Scientist: The target is a BspA family leucine-rich repeat surface protein from Flavobacteriaceae, possibly one domain of it: MLRFMVEQGADVTTVCTSKVTNMEDLFFNTEFNQDISSWDVSNVTNMQTLFLASLFDQDISAWDITNVTNMGSMFTASPFNQDISAWDVSHVEDMNQMFSFTQFNQDISTWDVSNVTNMFGMFSFSTFDQNIEDWDVSSVRDMYGMFSNSKFNQDISDWDTGNVYNMDEMFRDSQFNQDISSWNVNNVTQCELFSDNTPNWTLPKPNFTNCDPN

The starting design is a 69-residue minibinder: MDKEHLLKNFKEEVAKRAANATPEQRAKIEEKLKEAEEAVEDEEMTDDEHLDFLIDAFAEIMRILGFNR

In silico complex, binder last:
């Protein structure tokens, strides 16, 4: 019944959500921007596309998201920019496109992303530029377009990229300029246009041996 | 970021997402693309302002598509 209330534009701020396990696409393509800080989301496992193309920008920092495993496209194309540094994302496996086409720029340096395998397009077309050097990305397999068309330019030279297979377009048309020649890219088999059109990038790049980065 | 290249990449992303758009949806998207073209051609806009404008335009285009229909 929650989905019907949302479709009708009803006030859902006091709805009991404690039994909800799947919030996929709940506010997708809506003008929703109600204060839902009081929602009990502790049983939710899937938040894929939850605020995709919405107008949502309310404080949800108090949400208990410890059971969430999928945050793919959760904030894509939304104005969301609230402080979520305190979120326990340690069980999340999928963050593909999570902040694509956003102006999100909050400090998420403390996030435990060690179980994430998919960062496909996570910050493509974004203004995100916060320090994420200490992220443990050692489980990530897909970094396609992760910073394409973005202004991201923080030091990520310490990232363990050894499990990544796809870096196609990762920095295409970005403002990136860091020395990441230390990256282990031995397993990367897709790296087309890795740094295409990056006129600011003068520092050393990874030495790809299993794909052509041009 | 070269504004012409940024606009080109933006159009490519829109085309990927709009692959199955109806003629009516496509007409609305073309209108938004023209607005984006006019804004990007504004010589007084900075590269950061161009990116911001395209981010907002993309959100509107996704709403036209009704991504989860």
């Amino acid at each position: 019944m929650l989905r019907f209330m949302v479709e009708q534009g009803a006030d859902v701020t006091t709805v009991c959500t404690s039994k909800v396990t799947n919030m996929e696409d709940l506010f997708f393509n809506t003008e929703f921007n109600q204060d839902i800080s009081s929602w009990d989301v502790s049983n939710v496992t899937n938040m894929q596309t939850l605020f995709l193309a919405s107008l949502f920008d309310q404080d949800i920092s108090a949400w208990d998201i410890t059971n969430v495993t999928n945050m793919g496209s959760m904030f894509t194309a939304s104005p969301f920019n609230q402080d979520i540094s305190a979120w326990d994302v340690s069980h999340v496996e999928d963050m593909n496109q999570m902040f694509s086409f956003t102006q999100f720029n909050q400090d998420i340096s403390t996030w435990d992303v060690s179980n994430v395998t998919n960062m496909f397009g996570m910050f493509s077309f974004s203004t995100f530029d916060q320090n994420i050097e200490d992220w443990d990305v050692s489980s990530v397999r897909d970094m396609y377009g992760m910073f394409s068309n973005s202004k991201f330019n923080q030091d990520i030279s310490d990232w363990d990229t050894g499990n990544v297979y796809n870096m196609d377009e990762m920095f295409r048309d970005s403002q990136f300029n860091q020395d990441i020649s230390s990256w282990n890219v031995n397993n990367v088999t897709q790296c087309e246009l890795f740094s295409d059109n990056t006129p600011n990038w003068t520092l050393p790049k990874p030495n790809f041996t299993n794909c052509d980065p041009n | 970021m070269d504004k012409e290249h940024l606009l080109k990449n933006f159009k490519e992303e829109v085309a990927k997402r709009a692959a199955n758009a109806t003629p009516e949806q496509r007409a609305k998207i073309e209108e938004k693309l023209k607005e984006a073209e006019e804004a990007v051609e504004d010589e007084e806009m900075t590269d950061d302002e161009h990116l911001d404008f395209l981010i907002d335009a993309f959100a509107e285009i996704m709403r036209i598509l009704g991504f989860n229909r």

How does it sit?

Colleague: Every structure and binding outcome here comes from computation, not experiment. The binder's first and third helices lie against target loops, with its Leu6, Phe10, Leu51, Ile55 and Phe58 gathered around the target's Phe101 and Phe125.

Scientist: Binder His5 hydrogen-bonds to target Asn197, and binder Gly66 grazes target Phe28 and Asn29. What is the expected affinity change for histidine 5 to threonine with glycine 66 to isoleucine?

Colleague: A large decrease, with no reliable bound arrangement. Threonine may fall short of Asn197, or isoleucine may strain the glycine's loop. The starting design remains the parent.

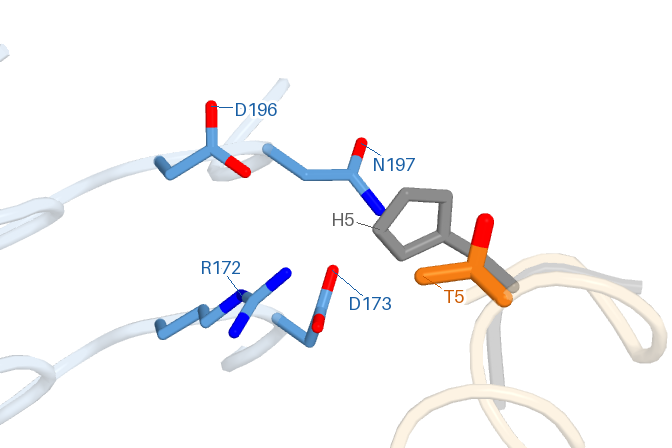
Histidine 5 (gray) to threonine (orange), with target Arg172, Asp173, Asp196 and Asn197 in blue. These views use one predicted model apiece and draw its polar contacts as dashes; the description keeps to bonds found in a majority of the models.

Scientist: In the first helix, Phe10 rests on target Phe101 and Phe125, and Arg17 hydrogen-bonds to target Gln97. Does phenylalanine 10 to alanine with arginine 17 to threonine weaken or strengthen the grip?

Colleague: It greatly weakens the predicted grip, leaving the binder's placement uncertain. Shortening both side chains probably sacrifices aromatic packing and a hydrogen bond, in unknown shares.

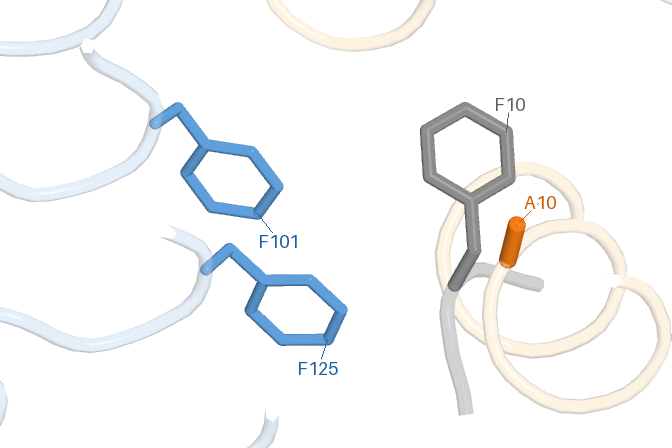
Phenylalanine 10 to alanine, beside target Phe101 and Phe125.

Scientist: Ile55, in the third helix, nestles among target Phe101, Thr102, Gln103 and Phe125; loop residue Phe67 touches target Phe28 and Leu52. Tell me if isoleucine 55 to phenylalanine with phenylalanine 67 to tyrosine compromises binding.

Colleague: Yes, predicted binding suffers badly, and no convincing complex emerges. A ring may crowd the central patch, or the added hydroxyl may suit its greasy neighbours poorly.

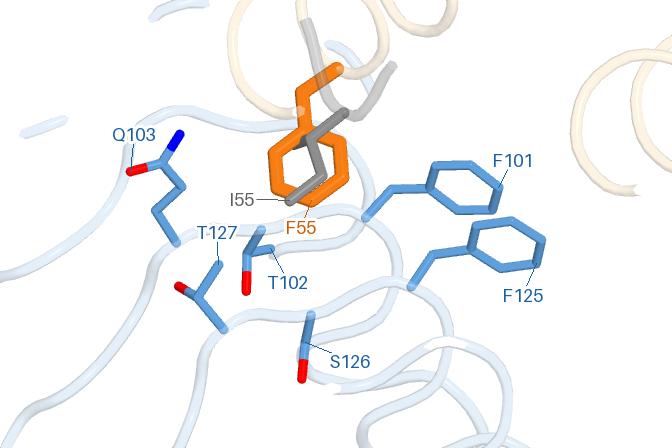
Isoleucine 55 to phenylalanine, among target Phe101, Thr102, Gln103 and Phe125.

Scientist: Binder Met1 touches target Gln175, and binder Arg63 lies against target Asn29 and Ala53. Suppose methionine 1 to leucine and arginine 63 to lysine were present. Would the binder be poorer?

Colleague: Yes, it is predicted to be poorer, so the parent stays. Both replacements keep those contacts, and leucine adds target Ser174. Binder Arg69 now meets target Phe28 and approaches target Arg3, possibly causing repulsion, but the cause is unclear.

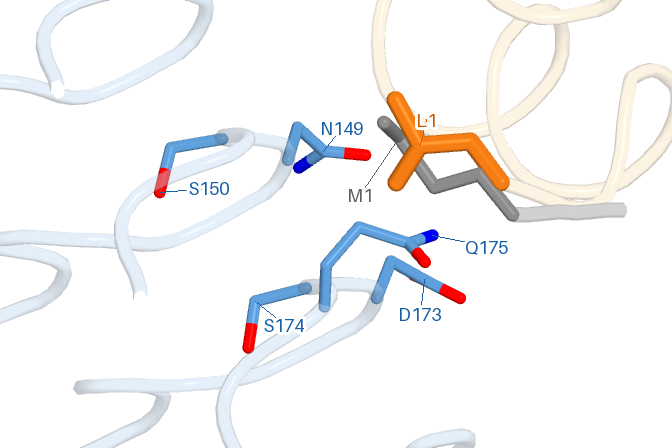
Methionine 1 to leucine, near target Ser174 and Gln175.

Scientist: Binder Asn9 touches target Phe125 and hydrogen-bonds to target Asn149 and Asp173; binder Ala59 sits on target Ala77. Does binding survive asparagine 9 to aspartate with alanine 59 to asparagine intact?

Colleague: Yes, and it is predicted to improve, making this the parent. Asp9 keeps the Asn149 bond but faces Asp173 with a like charge, Asn59 still touches Ala77, and binder Phe10 leaves target Phe101. These contacts don't explain the gain.

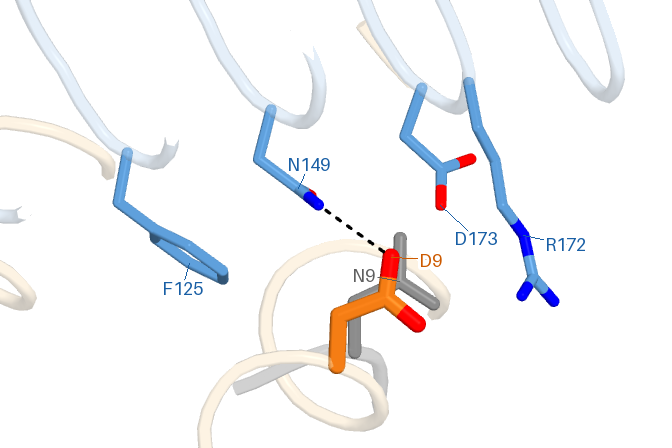
Asparagine 9 to aspartate, beside target Phe125, Asn149 and Asp173.

Scientist: Binder His5 now simply rests against target Asn197, while Ala57 in the third helix has no lasting target contact. Characterise the outcome of histidine 5 to arginine with alanine 57 to lysine.

Colleague: Improved binding in the model, and both changes carry forward. Arg5 forms salt bridges with target Asp173 and Asp196, which probably outweigh repulsion from target Arg172. Lys57 stays off the interface, though it could contribute indirectly.

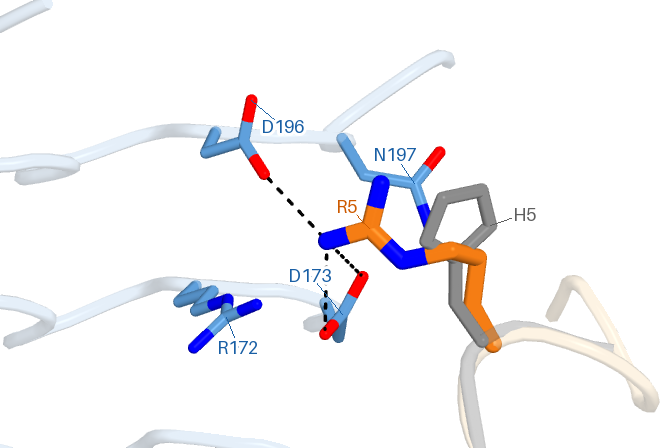
Histidine 5 to arginine, with target Arg172, Asp173, Asp196 and Asn197.

Scientist: Ile29, in the second helix, is off the interface, and binder Asp56 hydrogen-bonds to target Gln103. What affinity change is expected from isoleucine 29 to valine with aspartate 56 to glutamate?

Colleague: None to speak of, so the parent stands. Glu56 only brushes Gln103, but binder Asp52 picks up a hydrogen bond there, perhaps compensating.

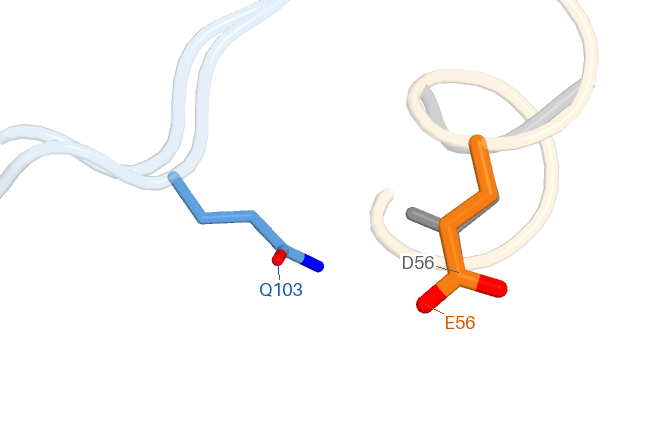
Aspartate 56 to glutamate, near target Gln103.

Scientist: Binder Asn59 hydrogen-bonds to the target backbone at Ser54 and Ala77; Ala19, in a binder loop, has no regular partner. Does alanine 19 to glutamate with asparagine 59 to alanine loosen or tighten the grip?

Colleague: Neither; the computed grip is essentially unchanged, and the parent is kept. Ala59 still touches Ala77, suggesting those hydrogen bonds add little, perhaps because they merely replace bonds to water.

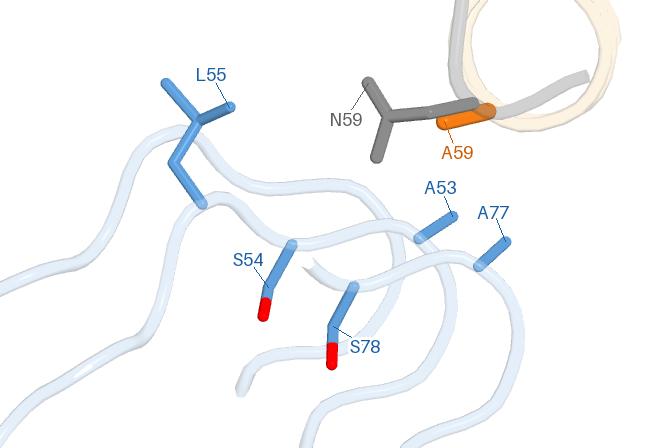
Asparagine 59 to alanine, beside target Ser54 and Ala77.

Scientist: Gln25, in the second helix, lies off the interface, and the parent's Asp56 bonds to target Gln103. Tell me if glutamine 25 to glutamate with aspartate 56 to glutamate compromises binding.

Colleague: Yes, modelled binding is compromised. Glu56 leaves Gln103, though binder Asp52 again steps in. Binder Asn59 loses its bond to target Ser54, and binder Arg63 its links to target Thr30 and Glu31. Since Glu56 is tolerated alongside Val29, Glu25 or the combination may be responsible.

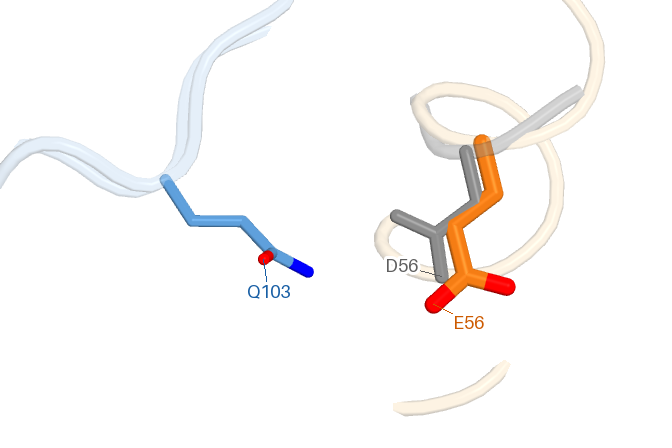
Aspartate 56 to glutamate, with target Gln103.

Scientist: Binder Asp52 skims target Gln103 and Thr127. Binder Arg63 bonds to the backbone of target Thr30 and pairs with target Glu31. Suppose aspartate 52 to tyrosine and arginine 63 to isoleucine were present. Would this be a poorer binder?

Colleague: Yes, a far poorer one by prediction, without a dependable docking position. Isoleucine cannot make arginine's polar links, and tyrosine may be too bulky here.

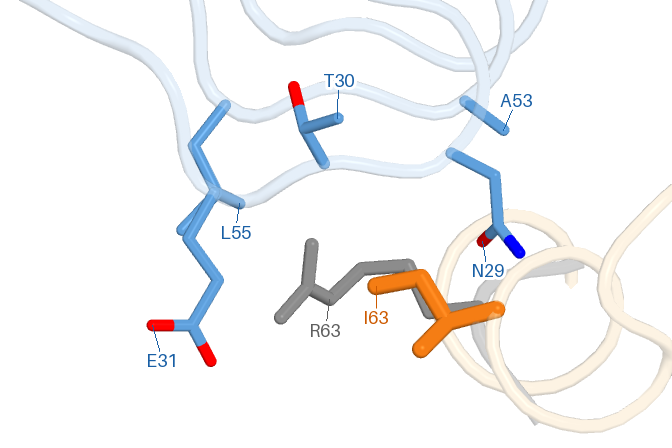
Arginine 63 to isoleucine, near target Asn29, Thr30 and Glu31.

Scientist: The parent's Asn59 bonds to target Ser54 and Ala77, and its Phe67 leans on target Arg3. Does binding survive asparagine 59 to methionine with phenylalanine 67 to tryptophan?

Colleague: Yes, it is predicted to stay about level, and the parent remains. Met59 touches target Ala77 and Ser78, while Trp67 spreads across target Arg3, Glu7, Phe28, Asn29 and Thr30. Wider contact at this edge may be worth little, or be offset by binder Leu51 leaving target Lys151.

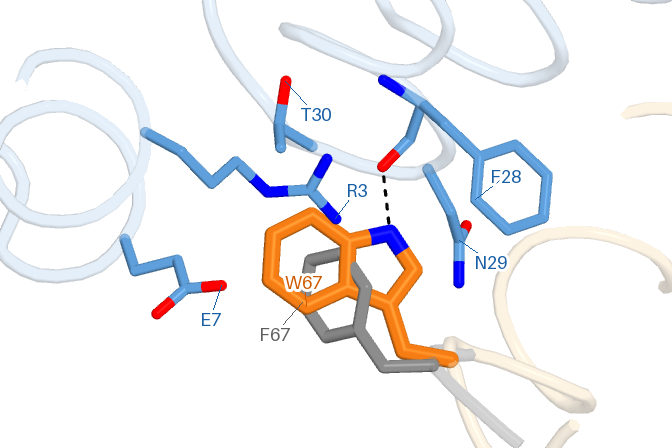
Phenylalanine 67 to tryptophan, among target Arg3, Glu7, Phe28, Asn29 and Thr30.

Scientist: Neither Arg26, in the binder's second helix, nor its loop residue Met45 consistently touches the target. Characterise the outcome of arginine 26 to lysine with methionine 45 to isoleucine.

Colleague: Improved predicted binding, so this becomes the parent. Neither new residue engages the target, suggesting an indirect effect. Binder Met1 gains target Asn149 and binder Asp52 bonds to target Gln103, but some packing on target Phe125 is lost. The contacts offer no clear explanation.

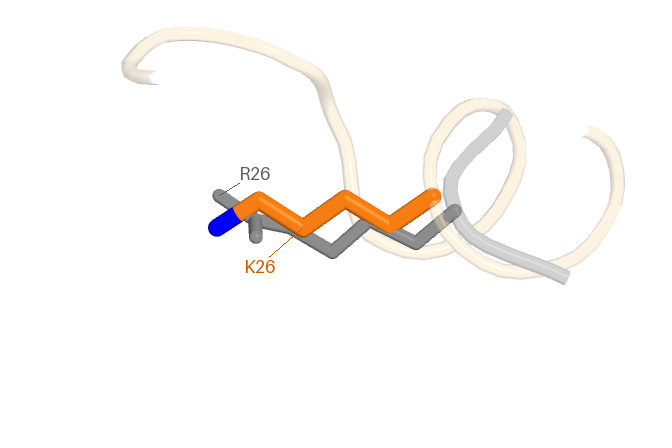
Arginine 26 to lysine, with no target residue close enough to draw.

Scientist: At the binder's ends, Asp2 grazes target Asn197 and Arg69 lies on target Phe28. What is the expected affinity change for aspartate 2 to histidine with arginine 69 to valine?

Colleague: A large decrease. Val69 loses Phe28, His2 only skims target Asp173 and Gln175, and binder Met1 comes off target Asn149 and Gln175. Both ends seem to loosen, so either change could be responsible.

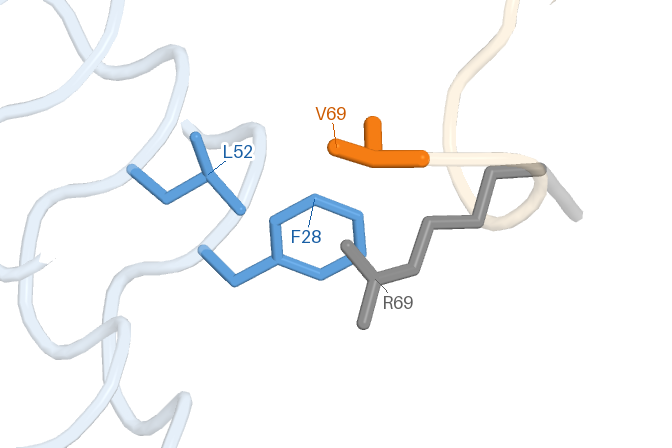
Arginine 69 to valine near target Phe28 and Leu52, with the old binder overlaid on the new pose.

Scientist: Binder Arg5 bridges target Asp173 and Asp196; binder Arg63 pairs with target Glu31 and touches target Asn29 and Ala53. Does arginine 5 to histidine with arginine 63 to phenylalanine weaken or strengthen the grip?

Colleague: It weakens the computed grip. His5 touches target Asn197 and Phe63 touches target Thr30 and Glu31, but the salt bridges at both sites are gone, the likely cost.

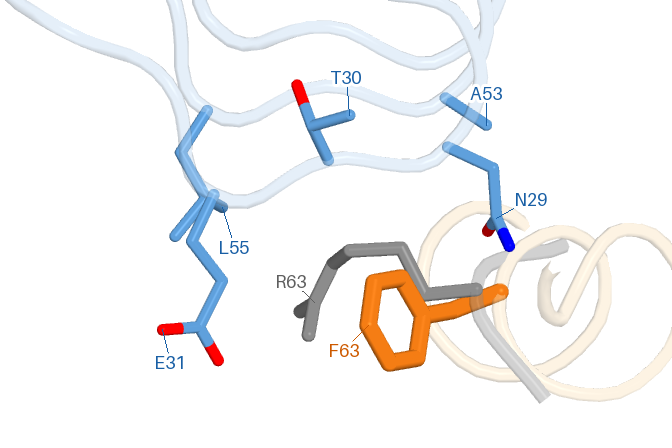
Arginine 63 to phenylalanine, beside target Asn29, Thr30, Glu31 and Ala53.

Scientist: The parent's Arg5 holds those aspartates, and its Leu51 sits against target Phe125, Thr127 and Lys151. Tell me if arginine 5 to glutamate with leucine 51 to histidine compromises binding.

Colleague: Yes, severely, according to the prediction. Glu5 puts negative charge beside target Asp173, probably turning attraction into repulsion. His51 keeps Phe125 and bonds to the backbone of target Asn149, though its polarity may also cost something.

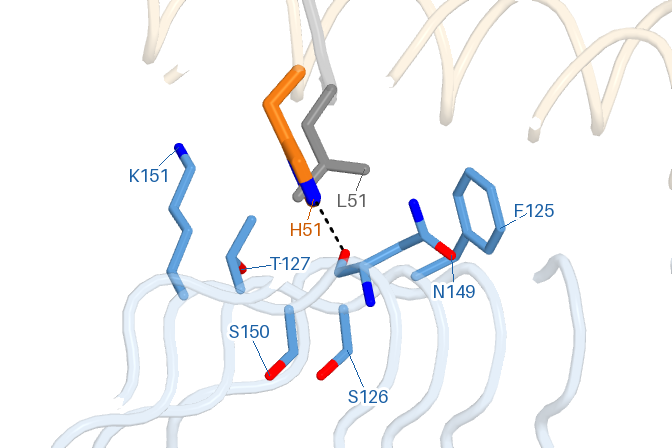
Leucine 51 to histidine, among target Phe125, Ser126, Asn149 and Lys151.

Scientist: Which design is best overall?

Colleague: The current parent, predicted to bind far better than the start: MDKERLLKDFKEEVAKRAANATPEQKAKIEEKLKEAEEAVEDEEITDDEHLDFLIDKFNEIMRILGFNR

It carries Arg5, Asp9, Lys26, Ile45, Lys57 and Asn59.

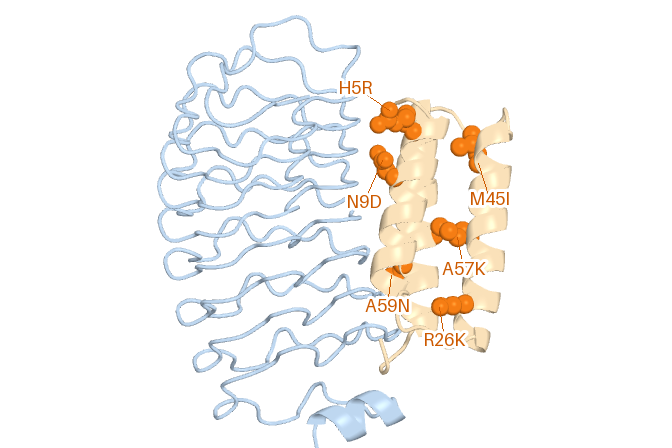
The final complex, with the target pale blue, the binder pale orange and side chains that differ from the start as orange spheres.

Scientist: What does this target want from a binder?

Colleague: The predictions favor a hydrophobic centre, with binder Leu6, Phe10, Leu51, Ile55 and Phe58 covering target Phe101 and Phe125. Around it, they favor arginine at binder position 5 for target Asp173 and Asp196, and at 63 for target Glu31. Binder Asp9, Arg17 and Asp52 supply hydrogen bonds, while its Phe67 and Arg69 cover target Phe28. Binder position 59 appears tolerant, accepting alanine, asparagine or methionine.

Because the changes come in pairs, individual effects are inferences. Still, the predictions argue against removing the salt-bridging arginines, placing an acid at binder position 5, shrinking its Phe10, enlarging its Ile55 or loosening its ends.